# Mutating an antibody Fv against YhcF

The target is the GntR-family DNA-binding transcriptional regulator YhcF from Cellulomonas sp. SLBN-39.

Target sequence: MPVYEQIRGQVAGLVQIGVLRGGERLPSVRALASDLGVAVNTVARAYQELQAGGYVVTSRRGGTQVVGSPPTHDLGPVREAAAVLARRARDLGVDADSVHAFVAEAIRLEEAADGS

Starting heavy (HC) and light (LC) chains, each numbered sequentially: VH: QVQLVQSGAEVKKPGASVKLSCKASGYTFTDYYIHWVRQAPGQSLEWLGWIEPEDGETQYSQKFQDRVTITRDTSARTSYMELSSLRSGDTAVYFCARLYNNLFYTYLDYWGKGTLVTVSS VL: DIQMTQSPDSLAVSLGERATINCKSSQSLVSWLYGKNALAWYQQKPGQPPKVLIYWASNRLSGVPDRFSASGSGTDFTLTISSLQAADVAVYYCHQHKNRTSTFGQGTKVEIK

Predicted structure:
């Protein structure tokens, strides 16, 4: 799966589960490309496809924002698991950056266990 | 099994050019950036640049941008690095490495074994 | 390009003791994504290519021993080996990926005292 498609799917997923809320501003294409260490066009493609999918809008002055009523899925069980994780992390003093890394690594291990 | 297989050792004279290859297997070549990194004997790692293999976009180190060209052939699943105007200070092992990158990860996960380039008169 | 400076250049530590390696960047490595820092740590043993240990400044890859930990934010970062093992004798590099570029520190050689 190309890097731009991975970014697109991951941002869409964050919108679908409510981590990125309606009206929330995304970083500029250049800022995210800088943060991820990838080509500007890689992020630009991801943002274009997010807009085509109805997740974000781009304005010439306002940059890129999550749409007011974005597409969502019934992710109740996943949201409940995330709330438990967040509560445990707070109780143990684990910062948000570490929590996101734990989740990302867990997903990577699940993908490896599924073969390919 | 992911593999990056690099071309064999090269001996060059000052002023010449060298073109090294890095053949990928075990994964979809166009899904991952390739970085080129060199290491002179007993010295630190030095980044040369990266290539996005689907469309061929590159980024180069400021130090090398006038002498380095990174390309790829997607049908051969191979990246190339060419360094021109060689000098003795370019004697090094040249690595290629695959970037595992998305919103949540950024690191060089698989490396080739390296190609020794020796520049001597 | 962002400059990366490690200290010390070399470090001799008794088996079972703590080894600490510092890395400083010429610019902030803080990113938008959840306050992450665009820094990784690599281990390189003689005759081998580097191997990643830590990504996004503090996240240990699966299979990396628990004695490796890392912290830091902004411009100052630290890799710690809490109890040095013989297998940890290597050169360690910090690596930044901010601004679509990539830069390695000069390396820190860790030896047994």
């Amino acid at each position: 799966m190309p890097v731009y498609e991975q970014i697109r799917g991951q941002v869409a997923g964050l919108v679908q589960i409510g981590v990125l809320r309606g009206g929330e501003r995304l970083p500029s294409v250049r800022a995210l490309a800088s943060d991820l260490g990838v080509a500007v066009n890689t992020v630009a493609r991801a943002y274009q496809e997010l807009q085509a999918g109805g997740y974000v809008v781009t304005s010439r002055r306002g940059g890129t924002q999550v749409v007011g009523s974005p597409p969502t899925h019934d992710l109740g069980p996943v949201r409940e698991a995330a709330a438990v994780l967040a509560r445990r992390a707070r109780d143990l003093g684990v910062d948000a950056d570490s929590v996101h890394a734990f989740v990302a690594e867990a997903i990577r291990l699940e993908e490896a266990a599924d073969g390919s | 099994q992911v593999q990056l297989v690099q071309s064999g050792a090269e001996v060059k004279k000052p002023g010449a050019s060298v073109k090294l290859s890095c053949k990928a297997s075990g994964y979809t070549f166009t899904d991952y950036y390739i970085h080129w990194v060199r290491q002179a004997p007993g010295q630190s790692l030095e980044w040369l640049g990266w290539i996005e293999p689907e469309d061929g976009e590159t980024q180069y180190s400021q130090k090398f941008q006038d002498r380095v060209t990174i390309t790829r052939d997607t049908s051969a699943r191979t990246s190339y690095m060419e360094l021109s105007s060689l000098r003795s200070g370019d004697t090094a092992v040249y690595f290629c490495a695959r970037l595992y990158n998305n919103l949540f990860y950024t690191y060089l996960d698989y490396w080739g074994k390296g190609t020794l380039v020796t520049v001597s008169s | 390009d962002i400059q990366m400076t490690q200290s010390p250049d070399s470090l001799a530590v008794s088996l079972g003791e703590r080894a600490t390696i510092n890395c400083k960047s010429s610019q902030s490595l803080v990113s938008w994504l959840y306050g992450k820092n665009a820094l990784a740590w690599y281990q390189q043993k003689p005759g081998q290519p580097p191997k990643v240990l830590i990504y996004w400044a503090s996240n240990r890859l699966s299979g990396v021993p628990d004695r490796f930990s890392a912290s830091g934010s902004g411009t100052d970062f630290t890799l710690t080996i809490s109890s040095l093992q013989a297998a940890d004798v290597a050169v360690y590099y910090c690596h930044q990926h901010k601004n679509r570029t990539s830069t390695f520190g000069q390396g820190t050689k860790v030896e047994i005292k």

Every structure and effect described here comes from computation, not measurement.

## Step 1: LC S31E and LC L33I

What is the verdict on LC S31E with LC L33I? They are predicted to be detrimental, so the starting design remains the reference.

In CDR-L1, LC S31 rests against target D35, while LC L33 has no steady contact. The variant cannot be placed reliably, possibly because the glutamate repels that aspartate.

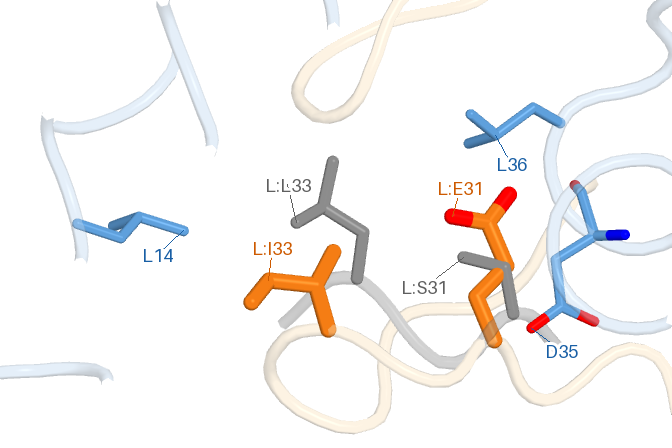
LC S31E and LC L33I near target L14, D35 and L36, with old side chains gray, new ones orange and target residues blue. In every panel, a dashed line is a polar contact in that particular model; the text goes by what most predictions agree on, which may be fewer bonds.

## Step 2: LC K36D and LC Y55F

Can the LC K36D, LC Y55F variant out-bind the reference? No, it is predicted to tie, and the reference stays.

LC K36 in CDR-L1 grazes target D97, and framework LC Y55 grazes target A101. Neither replacement holds a contact, suggesting that these marginal touches contribute little.

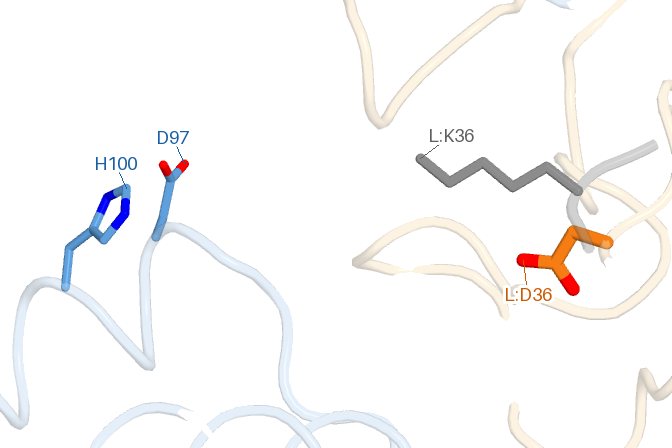
LC K36D with target D97 and H100.

## Step 3: HC Y100W and LC W56N

Do HC Y100W and LC W56N tend to improve or spoil binding? They seem to do neither in the prediction, and are dropped.

Either aromatic at HC 100, in CDR-H3, lies against target R108. The CDR-L2 asparagine gives up the tryptophan's contact with target L36, but HC L103 now reaches that leucine, perhaps compensating.

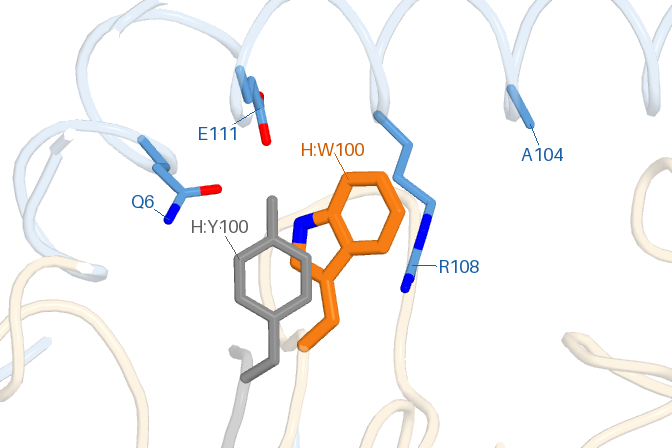
HC Y100W with target Q6, A104, R108 and E111.

## Step 4: HC T106N and LC Y34R

Does binding survive HC T106N and LC Y34R intact? Yes, and it is predicted to improve, making this the new reference.

HC T106 in CDR-H3 only brushes target L36, whereas the longer asparagine hydrogen-bonds to its backbone. In CDR-L1, the arginine loses the tyrosine's faint contact with target V19. The new bond is the likelier cause, though neither mutation is tested alone.

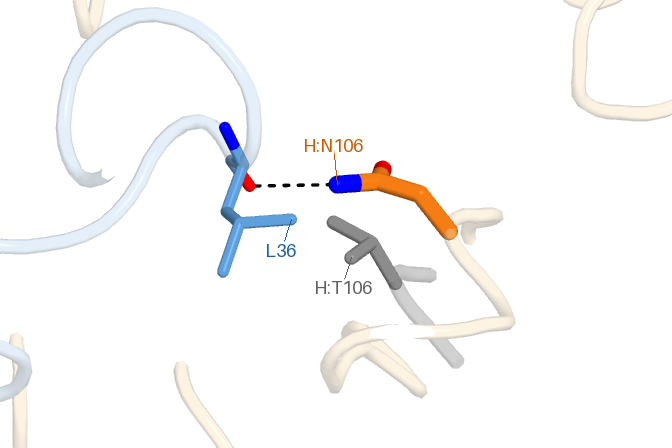
HC T106N with target L36.

## Step 5: HC Y32L and HC F104Y

How should HC Y32L and HC F104Y affect complex formation? It is predicted to be favoured, and both enter the reference.

In CDR-H1, the leucine lightly touches target V3 and Q6, where tyrosine had no steady contact, and neighbouring HC D31 gains a backbone hydrogen bond with target V3. HC Y104 in CDR-H3 keeps the phenylalanine's contact with target Q10 but loses target L14. These small shifts do not reveal which mutation helps.

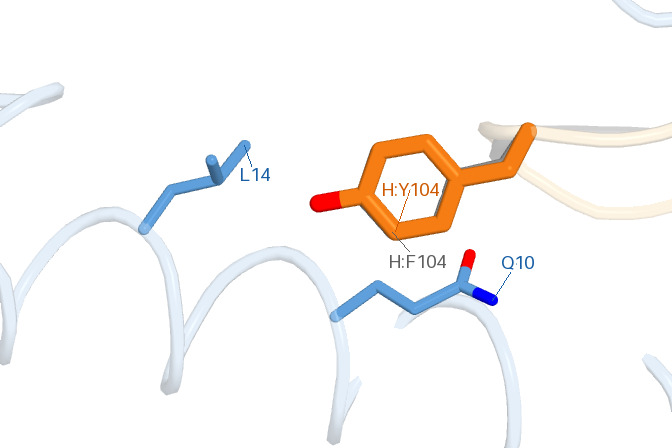
HC F104Y with target Q10 and L14.

## Step 6: HC Y104R and LC R34F

Do HC Y104R and LC R34F impair binding? Yes, predicted binding is impaired, and the reference stays.

LC F34 settles against target L14 and V19, which the arginine did not engage. HC R104, however, scarcely reaches target Q10. Losing the ring that covered this glutamine may outweigh the new hydrophobic contact.

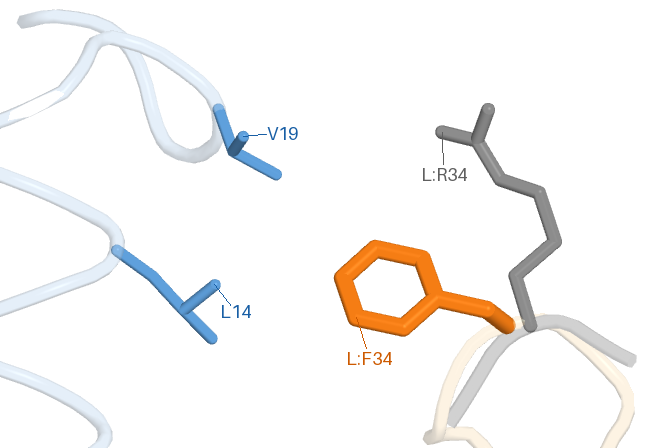
LC R34F with target L14 and V19.

## Step 7: HC Y104D and LC R60K

What is the verdict on HC Y104D with LC R60K? They are predicted to be highly detrimental and are discarded.

In the reference, HC Y104 covers target Q10, while LC R60 in CDR-L2 forms a salt bridge with target D95 and a hydrogen bond with target S98. The variant has no dependable pose. Aspartate lacks the ring's surface and lysine offers fewer hydrogen-bond donors than arginine, so either could be responsible.

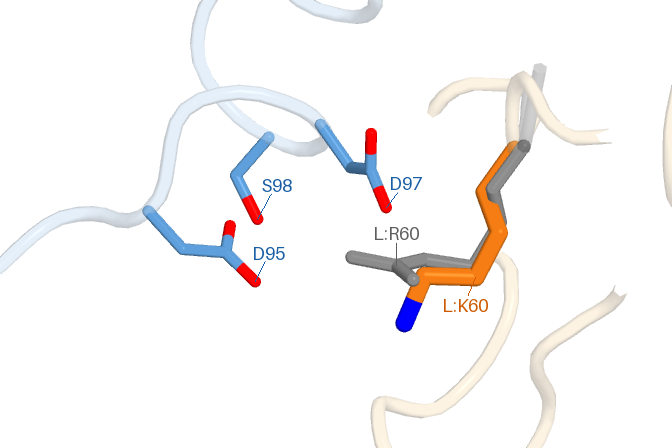
LC R60K, laid onto the reference pose, with target D95, D97 and S98.

## Step 8: HC L99M and LC R34F

Can the HC L99M, LC R34F variant out-bind the reference? Yes, it is predicted to, and it becomes the reference.

LC F34 again meets target L14 and V19, a nonpolar patch suited to a phenyl ring. In CDR-H3, methionine loses the leucine's slight touch on target G37, though HC N101 gains a hydrogen bond to that backbone. Since LC R34F appears in both steps, HC Y104R probably caused the loss in step 6.

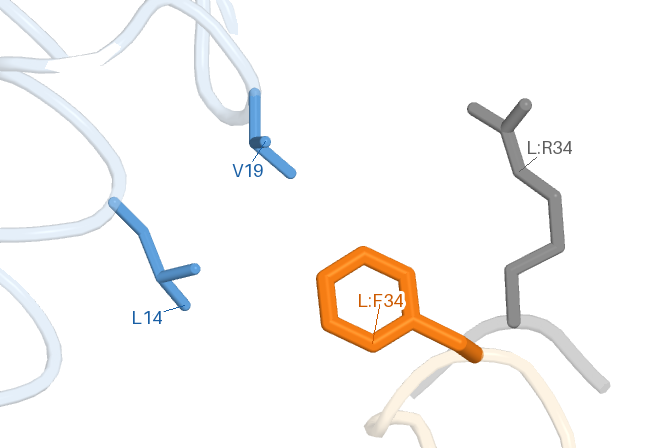
LC R34F with target L14 and V19.

## Step 9: HC D31P and LC F34Y

Do HC D31P and LC F34Y tend to improve or spoil binding? They are predicted to spoil it, so neither is kept.

Proline in CDR-H1 still touches target M1 but loses the aspartate's hydrogen bonds to target M1 and Q6. LC Y34 leaves target L14 and V19, perhaps because its hydroxyl suits that greasy patch poorly.

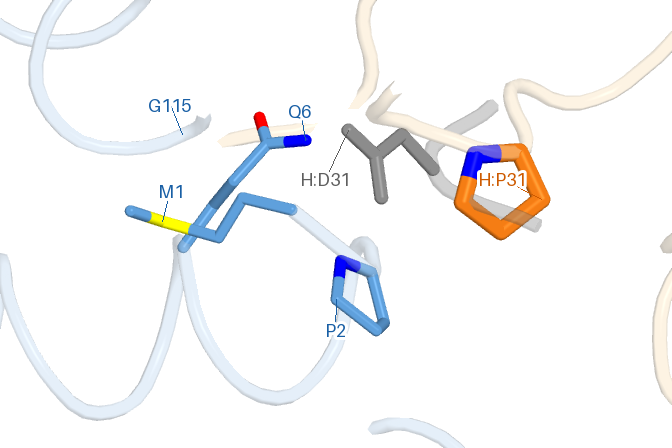
HC D31P with target M1, P2, Q6 and G115.

## Step 10: HC E54F and LC K98R

Does binding survive HC E54F and LC K98R intact? Yes, it is predicted to be about the same, and the reference stays.

In CDR-H2, phenylalanine keeps the glutamate's contact with target P2 and adds target Y4. In CDR-L3, arginine preserves the lysine's salt bridge to target D35 and hydrogen-bonds to target S34. The extra contacts bring no evident gain.

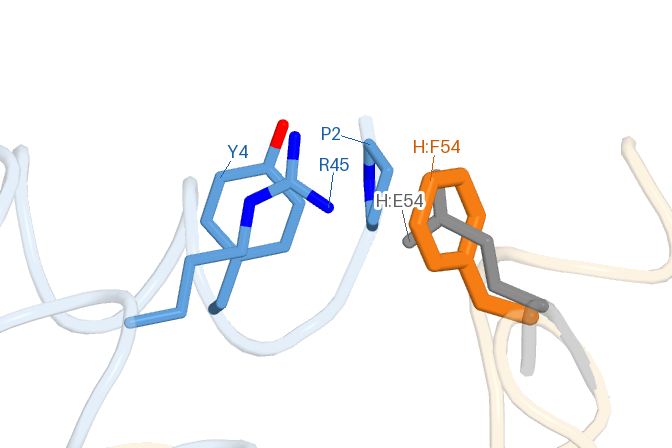
HC E54F with target P2, Y4 and R45.

## Step 11: HC Y100R and HC Y104N

How should HC Y100R and HC Y104N affect complex formation? It is predicted to be strongly disfavoured, and both are dropped.

HC 100 has no steady contact before or after. HC N104 barely reaches target Q10, again suggesting a need for the ring, although the contacts hardly explain so large a loss.

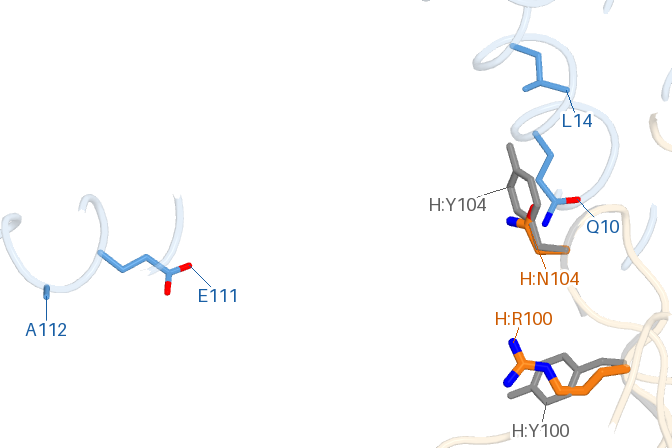
HC Y104N and HC Y100R with target Q10, L14, E111 and A112.

## Step 12: HC N101D and LC V30I

Do HC N101D and LC V30I impair binding? Yes, severely in the prediction, so the reference stays.

HC N101 in CDR-H3 hydrogen-bonds to the backbone of target L36 and G37 and touches target V38. The pose shifts, and the aspartate bonds to target M1 and Q6 instead, plausibly because it cannot donate hydrogen bonds to backbone carbonyls. LC 30, in CDR-L1, grazes target D35 either way.

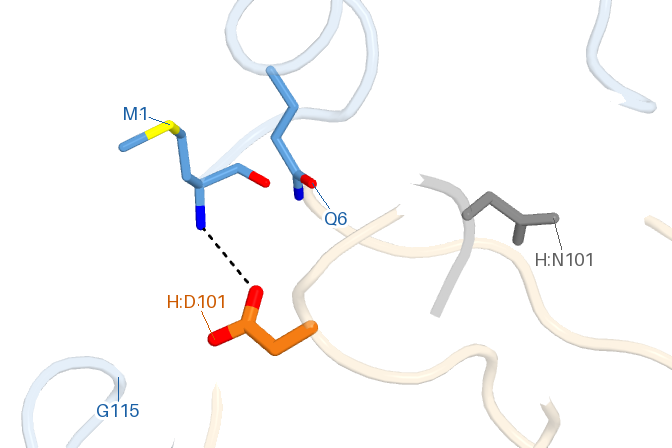
HC N101D with target M1, Q6 and G115, the old binder laid onto the new pose.

## Step 13: HC E52H and HC Y105E

What is the verdict on HC E52H with HC Y105E? They are predicted to be very detrimental, and neither is kept.

HC E52 in CDR-H2 skims target T42, and HC Y105 in CDR-H3 skims target A104, I107 and E111. No reliable pose emerges. Such light contacts leave this unexplained, though a glutamate near target E111 could be repelled.

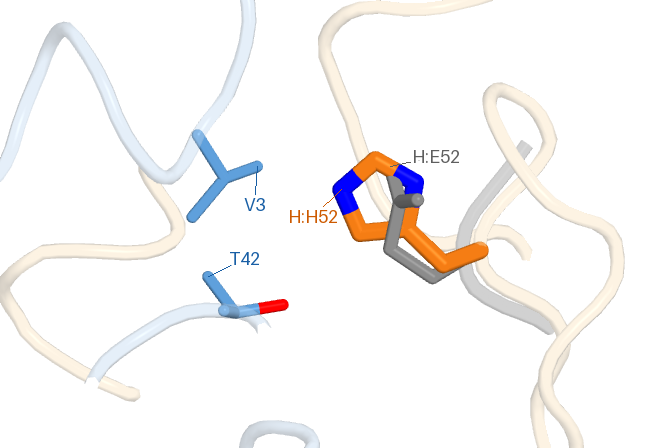
HC E52H, laid onto the reference pose, with target V3 and T42.

## Step 14: HC N106L and LC H97D

Can the HC N106L, LC H97D variant out-bind the reference? No, it is predicted to fall far short and is discarded.

HC N106 hydrogen-bonds to the backbone of target L36, and LC H97 in CDR-L3 to that of target D35. Both bonds vanish, leaving glancing contacts. Neither new side chain is a donor, which likely matters here.

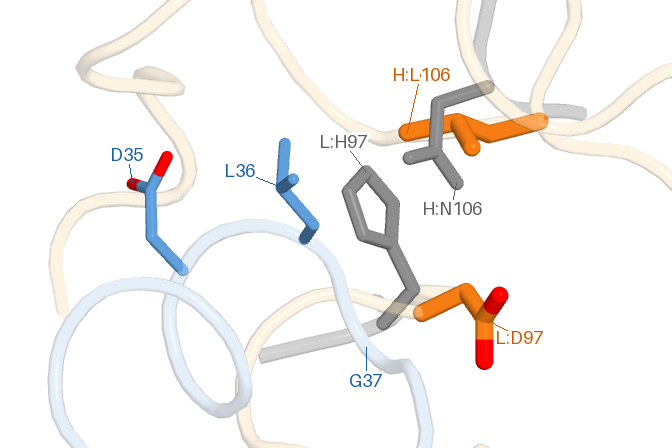
LC H97D and HC N106L with target D35, L36 and G37.

## Step 15: HC E54Y and HC L103W

Do HC E54Y and HC L103W tend to improve or spoil binding? They are predicted to spoil it badly, and the reference stays.

HC E54 touches target P2, while HC L103 in CDR-H3 nestles against target I7, Q10 and V11. The variant lacks a credible pose. Because step 10 tolerates a ring at HC 54, an oversized tryptophan is the stronger suspect.

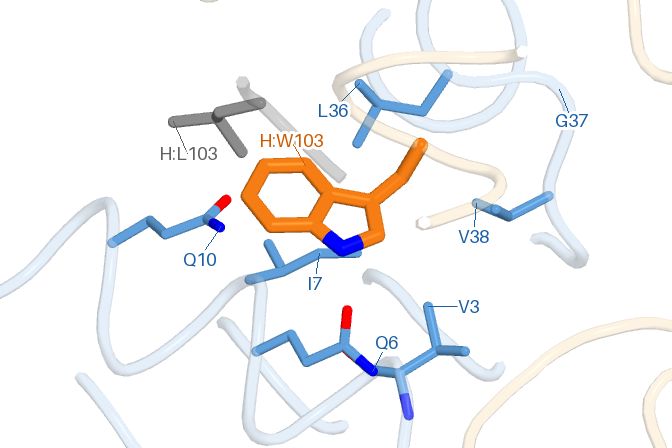
HC L103W, laid onto the reference pose, with target residues including I7, Q10 and L36.

## Step 16: HC Y33D and HC L103Y

Does binding survive HC Y33D and HC L103Y intact? No, it is predicted to weaken greatly, so both are dropped.

HC Y33 in CDR-H1 lies against target V3 and V38 and hydrogen-bonds to target T42 and the A39 backbone. Aspartate probably cannot span these, and tyrosine may crowd the site of HC L103. Again, the pose is uncertain.

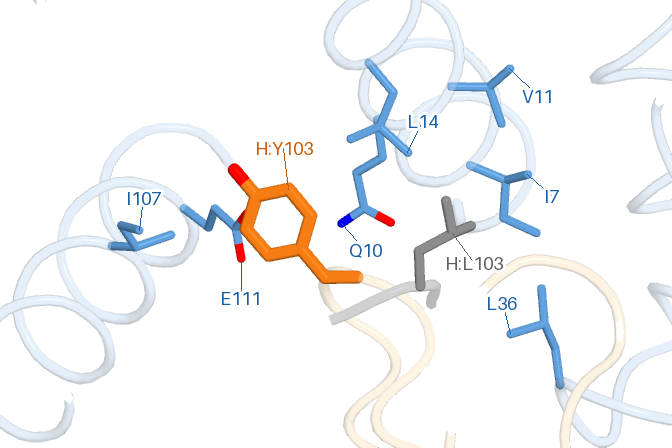
HC L103Y, laid onto the reference pose, with target residues including I7, Q10 and V11.

## Step 17: HC L103V and HC Y104R

How should HC L103V and HC Y104R affect complex formation? It is predicted to be heavily disfavoured, and the reference stays.

The pose shifts, and valine touches target Q6, I7 and L36 rather than the leucine's I7, Q10 and V11. HC R104 trades ring packing for a hydrogen bond to target Q10. It is already suspect from step 6, so valine's share is unclear.

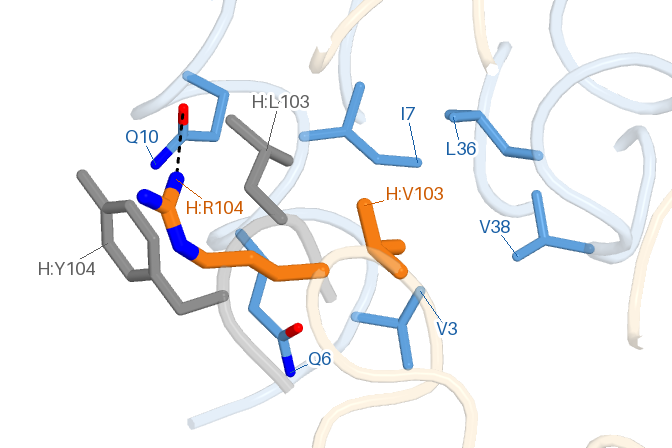
HC L103V and HC Y104R with target residues including Q6, I7, Q10 and L36, the old binder laid onto the new pose.

## What the target wants

The best design is that of step 8, carrying HC Y32L, HC L99M, HC F104Y, HC T106N and LC Y34F. It has a confident pose and is predicted to bind far better than the start.

Final sequence: VH: QVQLVQSGAEVKKPGASVKLSCKASGYTFTDLYIHWVRQAPGQSLEWLGWIEPEDGETQYSQKFQDRVTITRDTSARTSYMELSSLRSGDTAVYFCARMYNNLYYNYLDYWGKGTLVTVSS VL: DIQMTQSPDSLAVSLGERATINCKSSQSLVSWLFGKNALAWYQQKPGQPPKVLIYWASNRLSGVPDRFSASGSGTDFTLTISSLQAADVAVYYCHQHKNRTSTFGQGTKVEIK

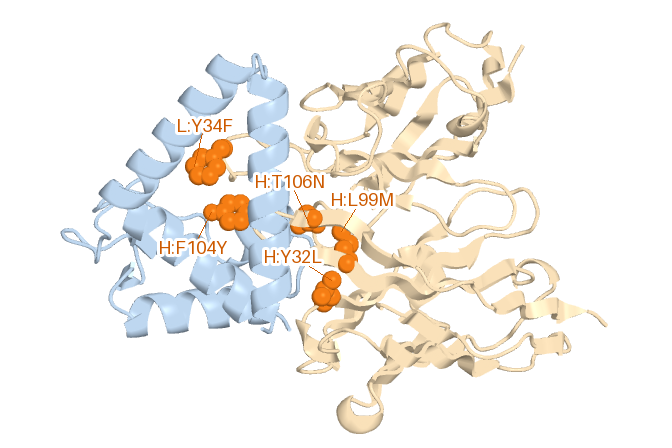
The final complex, target pale blue and binder pale orange, with side chains that differ from the start as orange spheres.

With the caution that every mutation comes paired, the predictions favour hydrogen-bond donors facing the backbone of target D35 to G37: asparagines at HC 101 and HC 106 and histidine at LC 97. Target D35 also suits a positive charge at LC 98.

They favour leucine at HC 103 against target I7, Q10 and V11, an aromatic ring at HC 104 over target Q10, and phenylalanine at LC 34 on target L14 and V19. HC Y33, bridging target V3, V38 and T42, and HC D31, bonded to target M1 and Q6, also appear worth keeping.

They disfavour acidic residues near target D35, losing those donors, resizing HC L103, and replacing the HC 104 ring with a charged or small polar side chain.